# Editing a minibinder against a GIY-YIG domain protein

The binder covers a surface made of β-strands, the start of a helix and neighbouring loops on a GIY-YIG domain-containing protein from Planctobacterium marinum. It is a 93-residue minibinder that faces this surface with its second and third helices. All structures here are computed, and each reported effect reflects a model's assessment of the interface rather than a measurement.

Target sequence: MVAKTLMWFVYLLRVQQSQALYCGISNDLEARIASHRKGTGAKYLRNKPFELVWFMALEGRSLASKYEYQIKRLPKKEKERLVQNAPHPVHFDFSDQQ

Starting binder: GSARDLAEAKRRFRELAERVASEPALTPDSRERLQVRLRAIEQLLRIAEKEVAAEVAAGPRASAAMRRRVSNLINGIRFELDFAQDKFERFAQ

This is the structural model for those sequences.
Amino acid sequence: MVAKTLMWFVYLLRVQQSQALYCGISNDLEARIASHRKGTGAKYLRNKPFELVWFMALEGRSLASKYEYQIKRLPKKEKERLVQNAPHPVHFDFSDQQ
Amino acid sequence: GSARDLAEAKRRFRELAERVASEPALTPDSRERLQVRLRAIEQLLRIAEKEVAAEVAAGPRASAAMRRRVSNLINGIRFELDFAQDKFERFAQ
């Protein structure tokens, strides 16, 4: 029951040197950021200083994965708009997906 | 500043967590759903503690970008607290 009710985060990290925005999801954002910083997370982020610049809490992994997919497909300009509008949530309509 | 804002967010979190734990009007399901949200907010508070500590340690040398990032993180926590508070009030009716 606990696993089915866990909150998940979708988040954006800004890589300091390139200014690229990395999107991920996690049910333990603190632990995930720590793993990225020490090089045991995403290969892309190894040895690259970054900062958390945006997040959104979502009910469950399935919804978070759908948000991750949509956000990764956004042009950088639109990802930057999410960061500029923090903390306001973004909404994607999944009602036509089966 | 950011340290004061974080302290207020922590106070709001503790007060809401106590009310959620003790409110007899909540069903067990509603209490659990609120506690799941509170655990997520607690994670954000731990992240904010580290960021505020870094900002305080930098003092006058903290960049504008750092200050904006810390402020936005705290505002995100406030948003989640507001949402959880609203759900609590609706579930407790």

Each mutant is made from the best design so far, initially the starting binder, and compared with it. Residues belong to the binder unless marked as the target's.

## 1. Q43K+R69L+N75M

Q43K+R69L+N75M is predicted to weaken binding greatly, and the model cannot place the mutant reliably. In the starting design, Q43 on helix 2 hydrogen-bonds to the backbone of target N27 and L29. On helix 3, R69 forms a salt bridge with target E51 and N75 rests against target P87. Leucine cannot form that bridge, though any of the edits could be responsible.

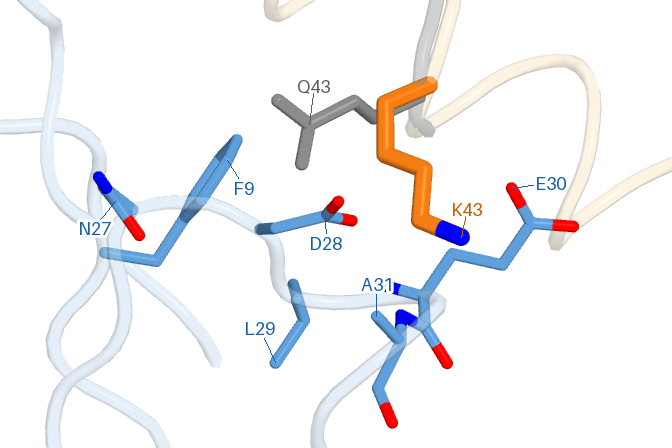
Q43K laid onto the earlier pose near target N27, D28 and L29, with the old side chain gray, the new one orange and target residues blue. These views use one predicted model apiece and draw its polar contacts as dashes; some don't hold up in repeat predictions, and the text doesn't count them.

## 2. R37H+I47T+E80M

R37H+I47T+E80M underperforms badly in silico, with no dependable pose. R37 normally lies against target M7 and pairs with target E59, I47 covers target L29 and E30, and E80 only grazes target A57. Histidine is shorter than arginine and mostly neutral, while threonine offers less nonpolar surface than isoleucine, so two contacts on helix 2 may suffer together.

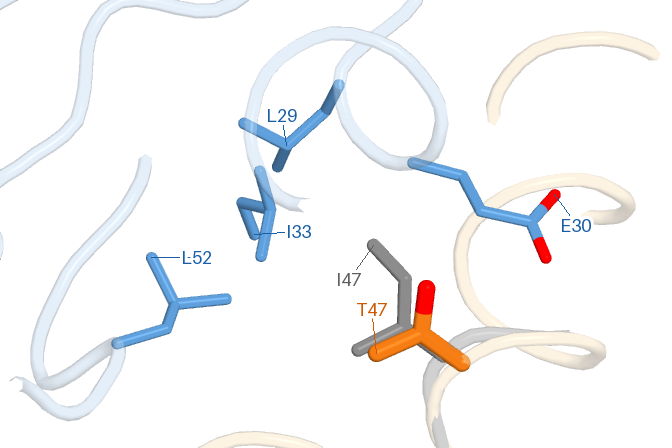
I47T laid onto the earlier pose beside target L29 and E30.

## 3. A40E+E80F

A40E+E80F is predicted to be very damaging, and its placement is uncertain. A40 sits against target M7 and F9, two nonpolar strand residues. A glutamate here would probably bury a charge where there is little room, although the bulky phenylalanine at 80 may contribute too.

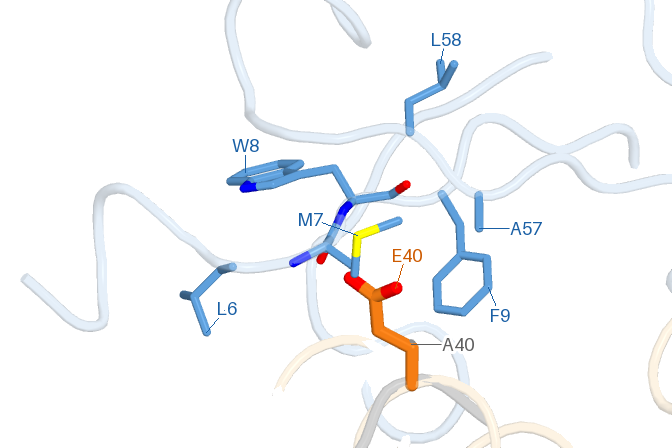
A40E superimposed on the earlier pose near target M7 and F9.

## 4. V36I+Q43L

V36I+Q43L is predicted to diminish binding sharply. No reliable complex emerges, so only the old contacts offer clues. Isoleucine adds bulk where V36 already meets target L6 and M7, and leucine lacks the amide with which Q43 hydrogen-bonds to the target backbone.

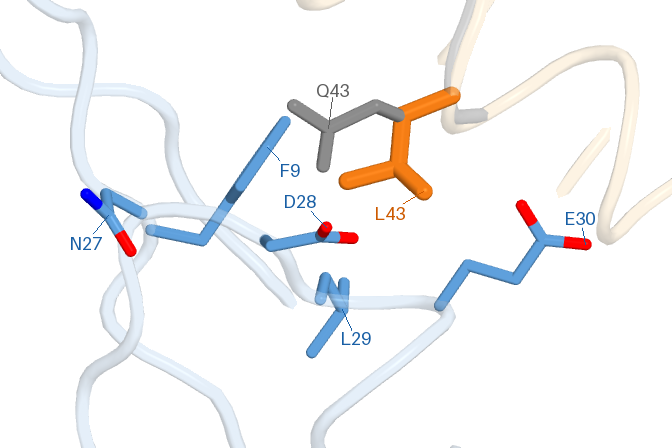
Q43L laid onto the earlier pose near target N27, D28 and L29.

## 5. L44P+R46M+R69K

L44P+R46M+R69K is predicted to weaken binding severely, again without a trustworthy pose. L44 nestles against target F9 and F55, and a proline would shrink that contact and probably distort helix 2. Methionine cannot keep the salt bridge from R46 to target E30, and lysine shortens the reach toward target E51.

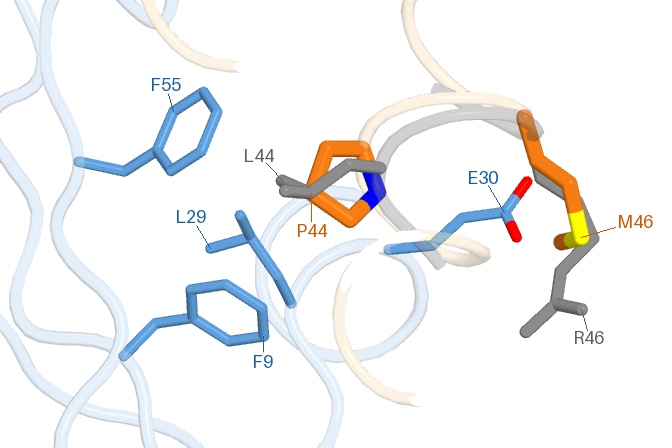
L44P and R46M with target F9, L29, E30 and F55.

## 6. Q43M+R69Y+K87H

Q43M+R69Y+K87H underperforms by a wide margin in silico. M43 touches target F9, D28, L29 and E30 but makes no backbone hydrogen bonds. Y69 lies against target E51 and L52 without a salt bridge, and N75 leaves target P87. Neither residue at 87 makes a lasting contact. Nonpolar contact appears to be a poor substitute for the lost polar interactions.

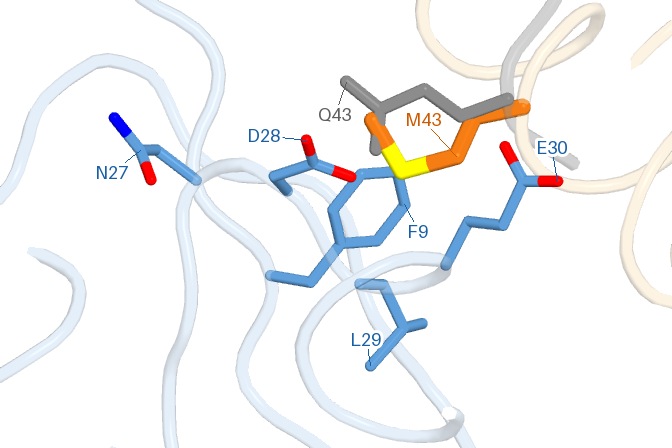
Q43M among target F9, D28, L29 and E30.

## 7. I47L+E51W+R69K

I47L+E51W+R69K is predicted to be highly damaging. W51 removes a like-charge pairing with the target's own E51 and reaches target L52, while E80 gains a backbone hydrogen bond to target A57. However, L47 loses target L29, K69 gives up its salt bridge and approaches the positive target R37, and R46 separates from target E30. These losses seem to outweigh the gains.

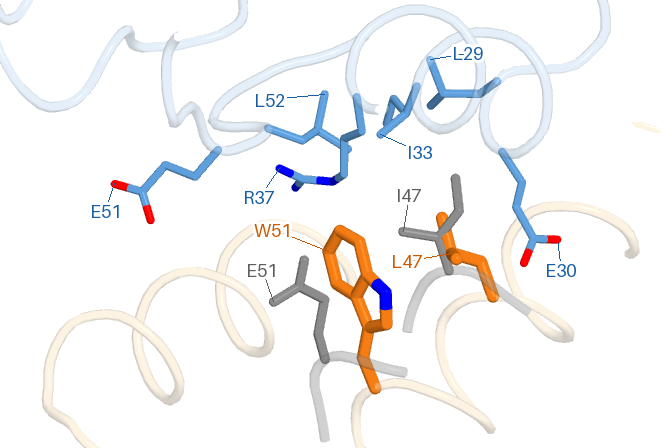
I47L and E51W near target L29, E30, E51 and L52.

## 8. R46N+R69K

R46N+R69K is predicted to diminish binding. The short, neutral N46 hardly reaches target E30. K69 still touches target E51 but loses both the salt bridge and the contact with target V53. Two ion pairs disappear together, and the second shows that keeping a positive charge need not preserve an arginine's interactions.

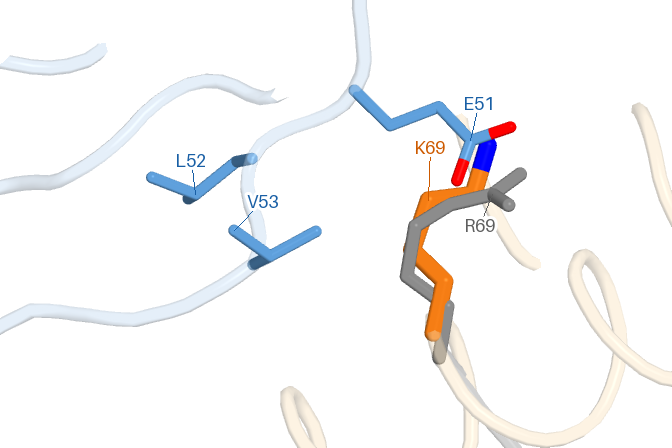
R69K beside target E51, L52 and V53.

## 9. V36G+F79W

V36G+F79W is predicted to strengthen binding and becomes the best design so far. G36 gives up valine's contact with target L6 and only brushes target T5 and M7. Nearby, E32 and R39 gain hydrogen bonds to the backbone of target T5, and E32 meets target V2, although R37 loses its salt bridge.

On helix 3, the larger W79 spans target P87 and P89, where phenylalanine reaches only the latter. Glycine may make room for the target's N-terminal segment, and proline rings suit an aromatic partner, but the two effects cannot be separated.

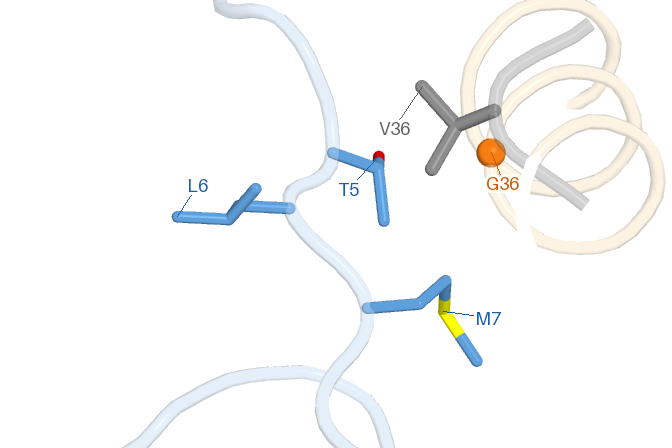
V36G next to target T5, L6 and M7.

## 10. G36S+R37E+S71A

G36S+R37E+S71A is predicted to weaken binding markedly. S36 adds a hydrogen bond to the backbone of target M7, but E32 loses its hold on target K4 and T5. E37 puts a negative charge near target E59, a plausible penalty even though K87 now pairs with that glutamate. Position 71 stays clear of the target.

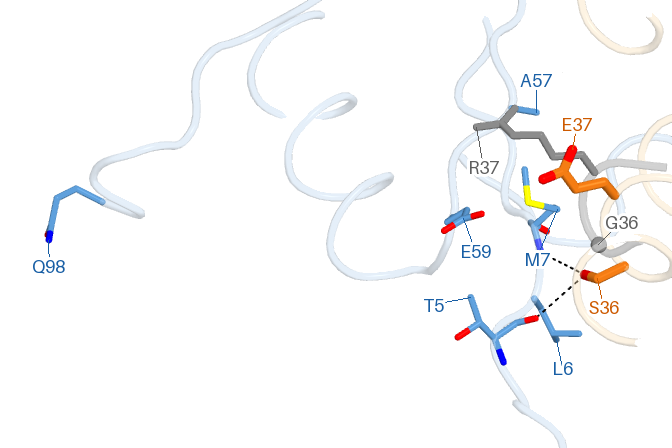
G36S and R37E near target T5, M7 and E59.

## 11. S71A+F83K

S71A+F83K is predicted to be tolerated, with essentially no change, and is not carried forward. Neither original residue contacts the target consistently, and K83 only skims target M56 and A57. R37 regains its salt bridge and N72 meets target A86, without a net benefit. Both edited positions appear peripheral.

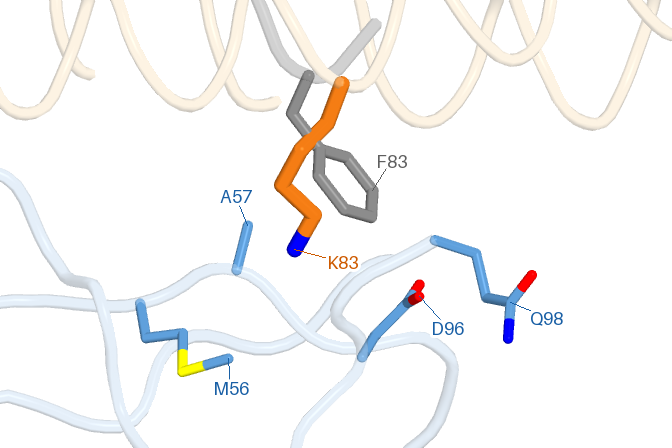
F83K near target M56 and A57.

## 12. P28R+A40V

P28R+A40V underperforms heavily in silico. V40 keeps target M7 and F9 and adds target A57, while R28 loses proline's faint contact with target V2. E32 and R39 both lose their hydrogen bonds to target T5. The bulkier valine may shift helix 2, or replacing the proline may alter the start of that helix.

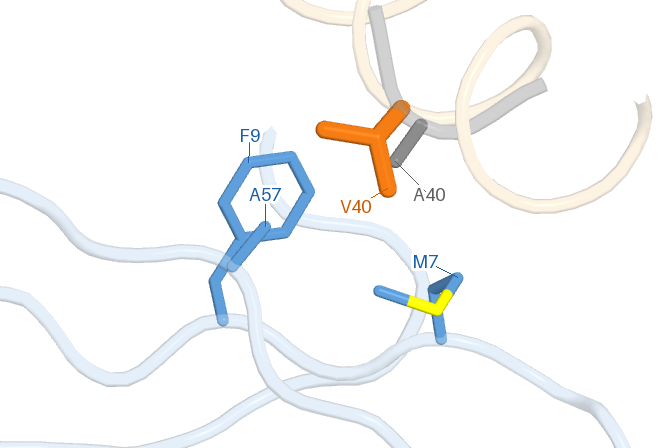
A40V against target M7, F9 and A57.

## 13. S30G+N72G+L73I

S30G+N72G+L73I is predicted to boost binding, and these edits join V36G+F79W in the best design so far. The direct changes are small: position 30 remains out of contact, G72 grazes target P87, and I73 keeps leucine's contact with target F55.

Elsewhere, Q43 settles against target L29 and trades its backbone hydrogen bond to target N27 for one to target E30. R69 picks up target V53, while W79 loses target P87. A subtle reseating of the helices may explain the gain, but the contacts single out no edit.

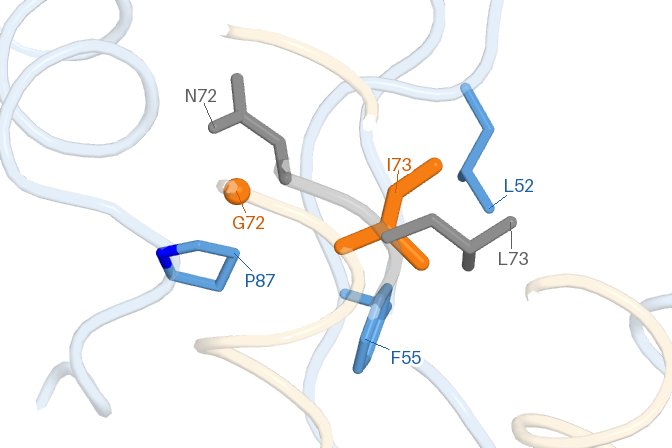
L73I and N72G near target F55 and P87.

## 14. L44I+W79N

L44I+W79N is predicted to be damaging. I44 retains target F9 and F55 and adds target L29, but Q43 and I47 lose that leucine and R46 loses its salt bridge. N79 abandons target P89 and scarcely reaches target H88. Both the missing aromatic ring and the rearrangement around target L29 are plausible costs.

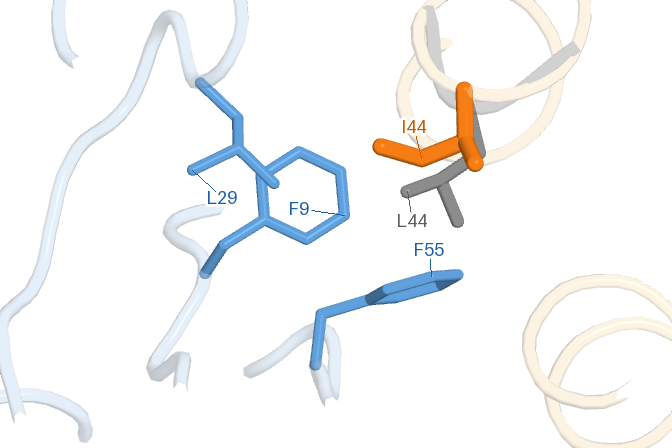
L44I among target F9, L29 and F55.

## 15. D29T+Q43K

D29T+Q43K is predicted to diminish binding drastically, leaving the pose unresolved. D29 makes only glancing contact with target V2, whereas Q43 hydrogen-bonds to the backbone of target L29 and E30. Exposed backbone NH groups at the start of a helix favor an acceptor, which lysine lacks, so Q43K is the likelier cause.

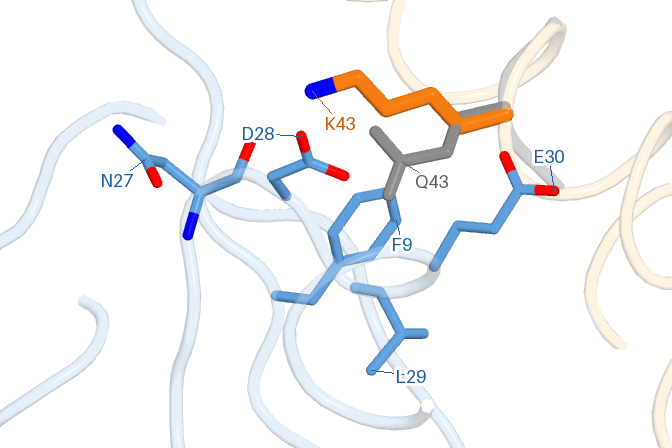
Q43K superimposed on the earlier pose near target L29 and E30.

## 16. Q43M+E80W

Q43M+E80W is predicted to be strongly damaging, and the model finds no convincing arrangement. In the best design so far, both positions hydrogen-bond to the target backbone, Q43 at target L29 and E30, and E80 at target A57. The largely nonpolar replacements would probably give up both attachments.

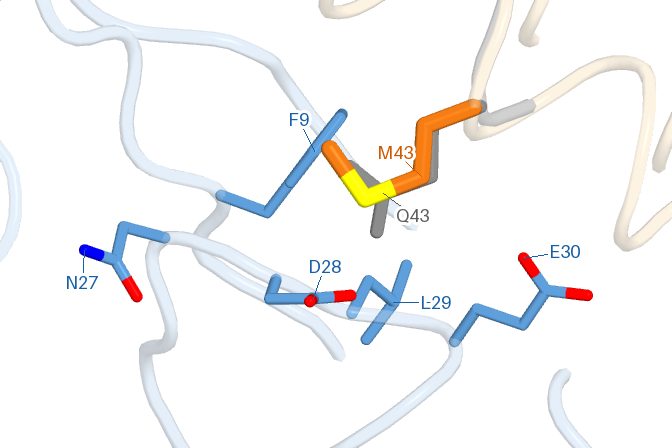
Q43M laid onto the earlier pose near target F9, L29 and E30.

## 17. Q43E+G76A

Q43E+G76A underperforms in silico. Glutamate preserves the backbone hydrogen bonds to target L29 and E30, but loses target F9 and brings a negative charge close to target D28. A76 makes fuller contact with target F55 and P87 than glycine does. Repulsion is a reasonable explanation, although crowding by the new methyl group cannot be excluded.

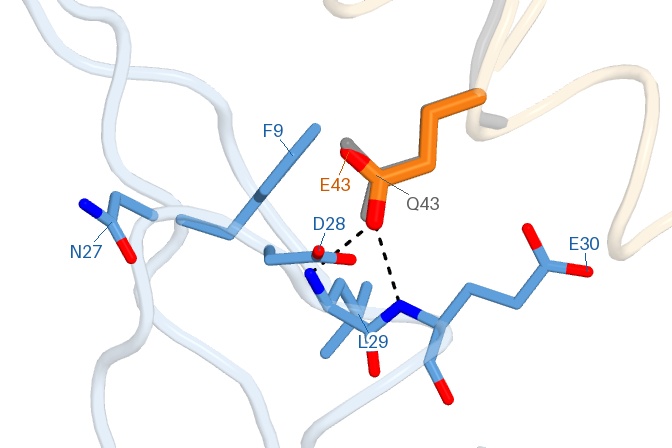
Q43E beside target D28, L29 and E30.

## 18. P28A+Q43Y+R69K

P28A+Q43Y+R69K is predicted to weaken binding. Y43 keeps the backbone hydrogen bonds and adds one to target D28, and A28 grazes target V2 much as proline does. However, K69 only just reaches target E51, R46 loses its salt bridge, and I47 leaves target L29. The missing ion pairs may cost more than the new hydrogen bond supplies.

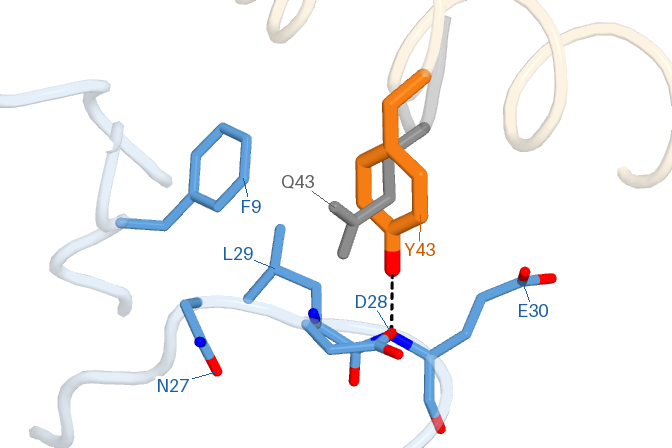
Q43Y among target F9, D28, L29 and E30.

## 19. Q43A+R69Q+I77W

Q43A+R69Q+I77W underperforms severely in silico and cannot be positioned with confidence. Alanine removes the side-chain hydrogen bonds at 43, and glutamine removes the charge that pairs with target E51. Tryptophan also adds considerable bulk where I77 lightly touches target F55.

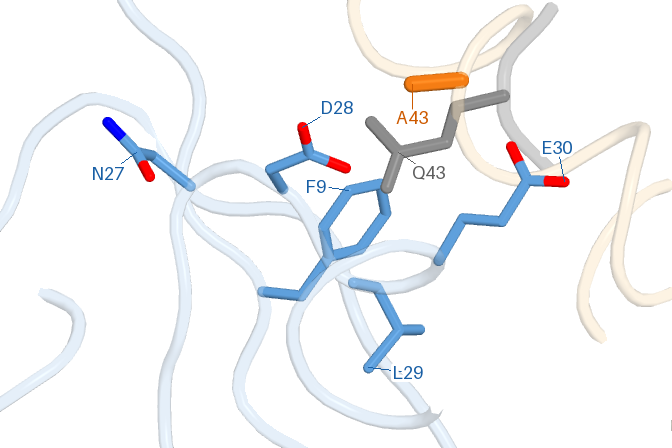
Q43A laid onto the earlier pose near target L29 and E30.

## The resulting design

The overall best design is mutant 13, carrying S30G+V36G+N72G+L73I+F79W. It is predicted to bind far more strongly than the starting binder, with a confidently modelled interface.

Final binder: GSARDLAEAKRRFRELAERVASEPALTPDGRERLQGRLRAIEQLLRIAEKEVAAEVAAGPRASAAMRRRVSGIINGIRWELDFAQDKFERFAQ

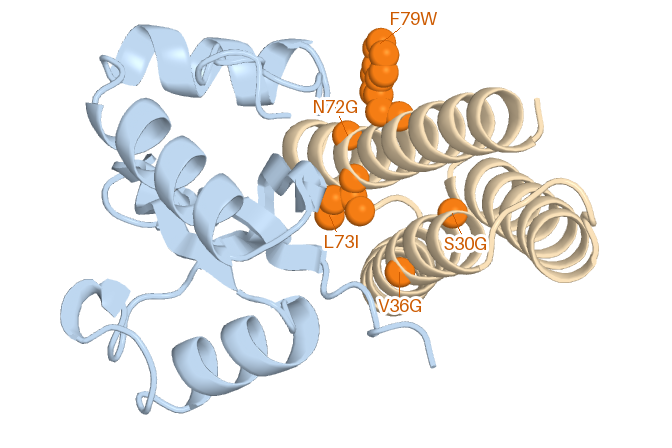
The final complex, with the target pale blue, the binder pale orange and side chains that differ from the start as orange spheres.

## What the predictions favor

Since every mutant combines edits, these preferences are inferences. The predictions favor a nonpolar centre, with a small A40 against target M7 and F9, L44 against target F9 and F55, I47 over target L29, and I73 on target F55. Glycine at 36 and tryptophan at 79 are favored as a pair, one beside the target's N-terminal segment and the other against target P89.

Around this centre, the target suits a neutral hydrogen-bond acceptor at 43. Every mutant replacing that glutamine fares worse, and those seen to keep its backbone bonds lose least. E32, R39 and E80 supply further bonds to the target backbone. Positive side chains complement the target's glutamates: R33 and R37 at target E59, R46 and K50 at target E30, and R69 at target E51.

The predictions argue against bulk or charge at 40, proline within helix 2, acidic residues facing target D28 or E59, and replacing R69, even with lysine. Added nonpolar contact does not appear to repay the loss of backbone hydrogen bonds or salt bridges.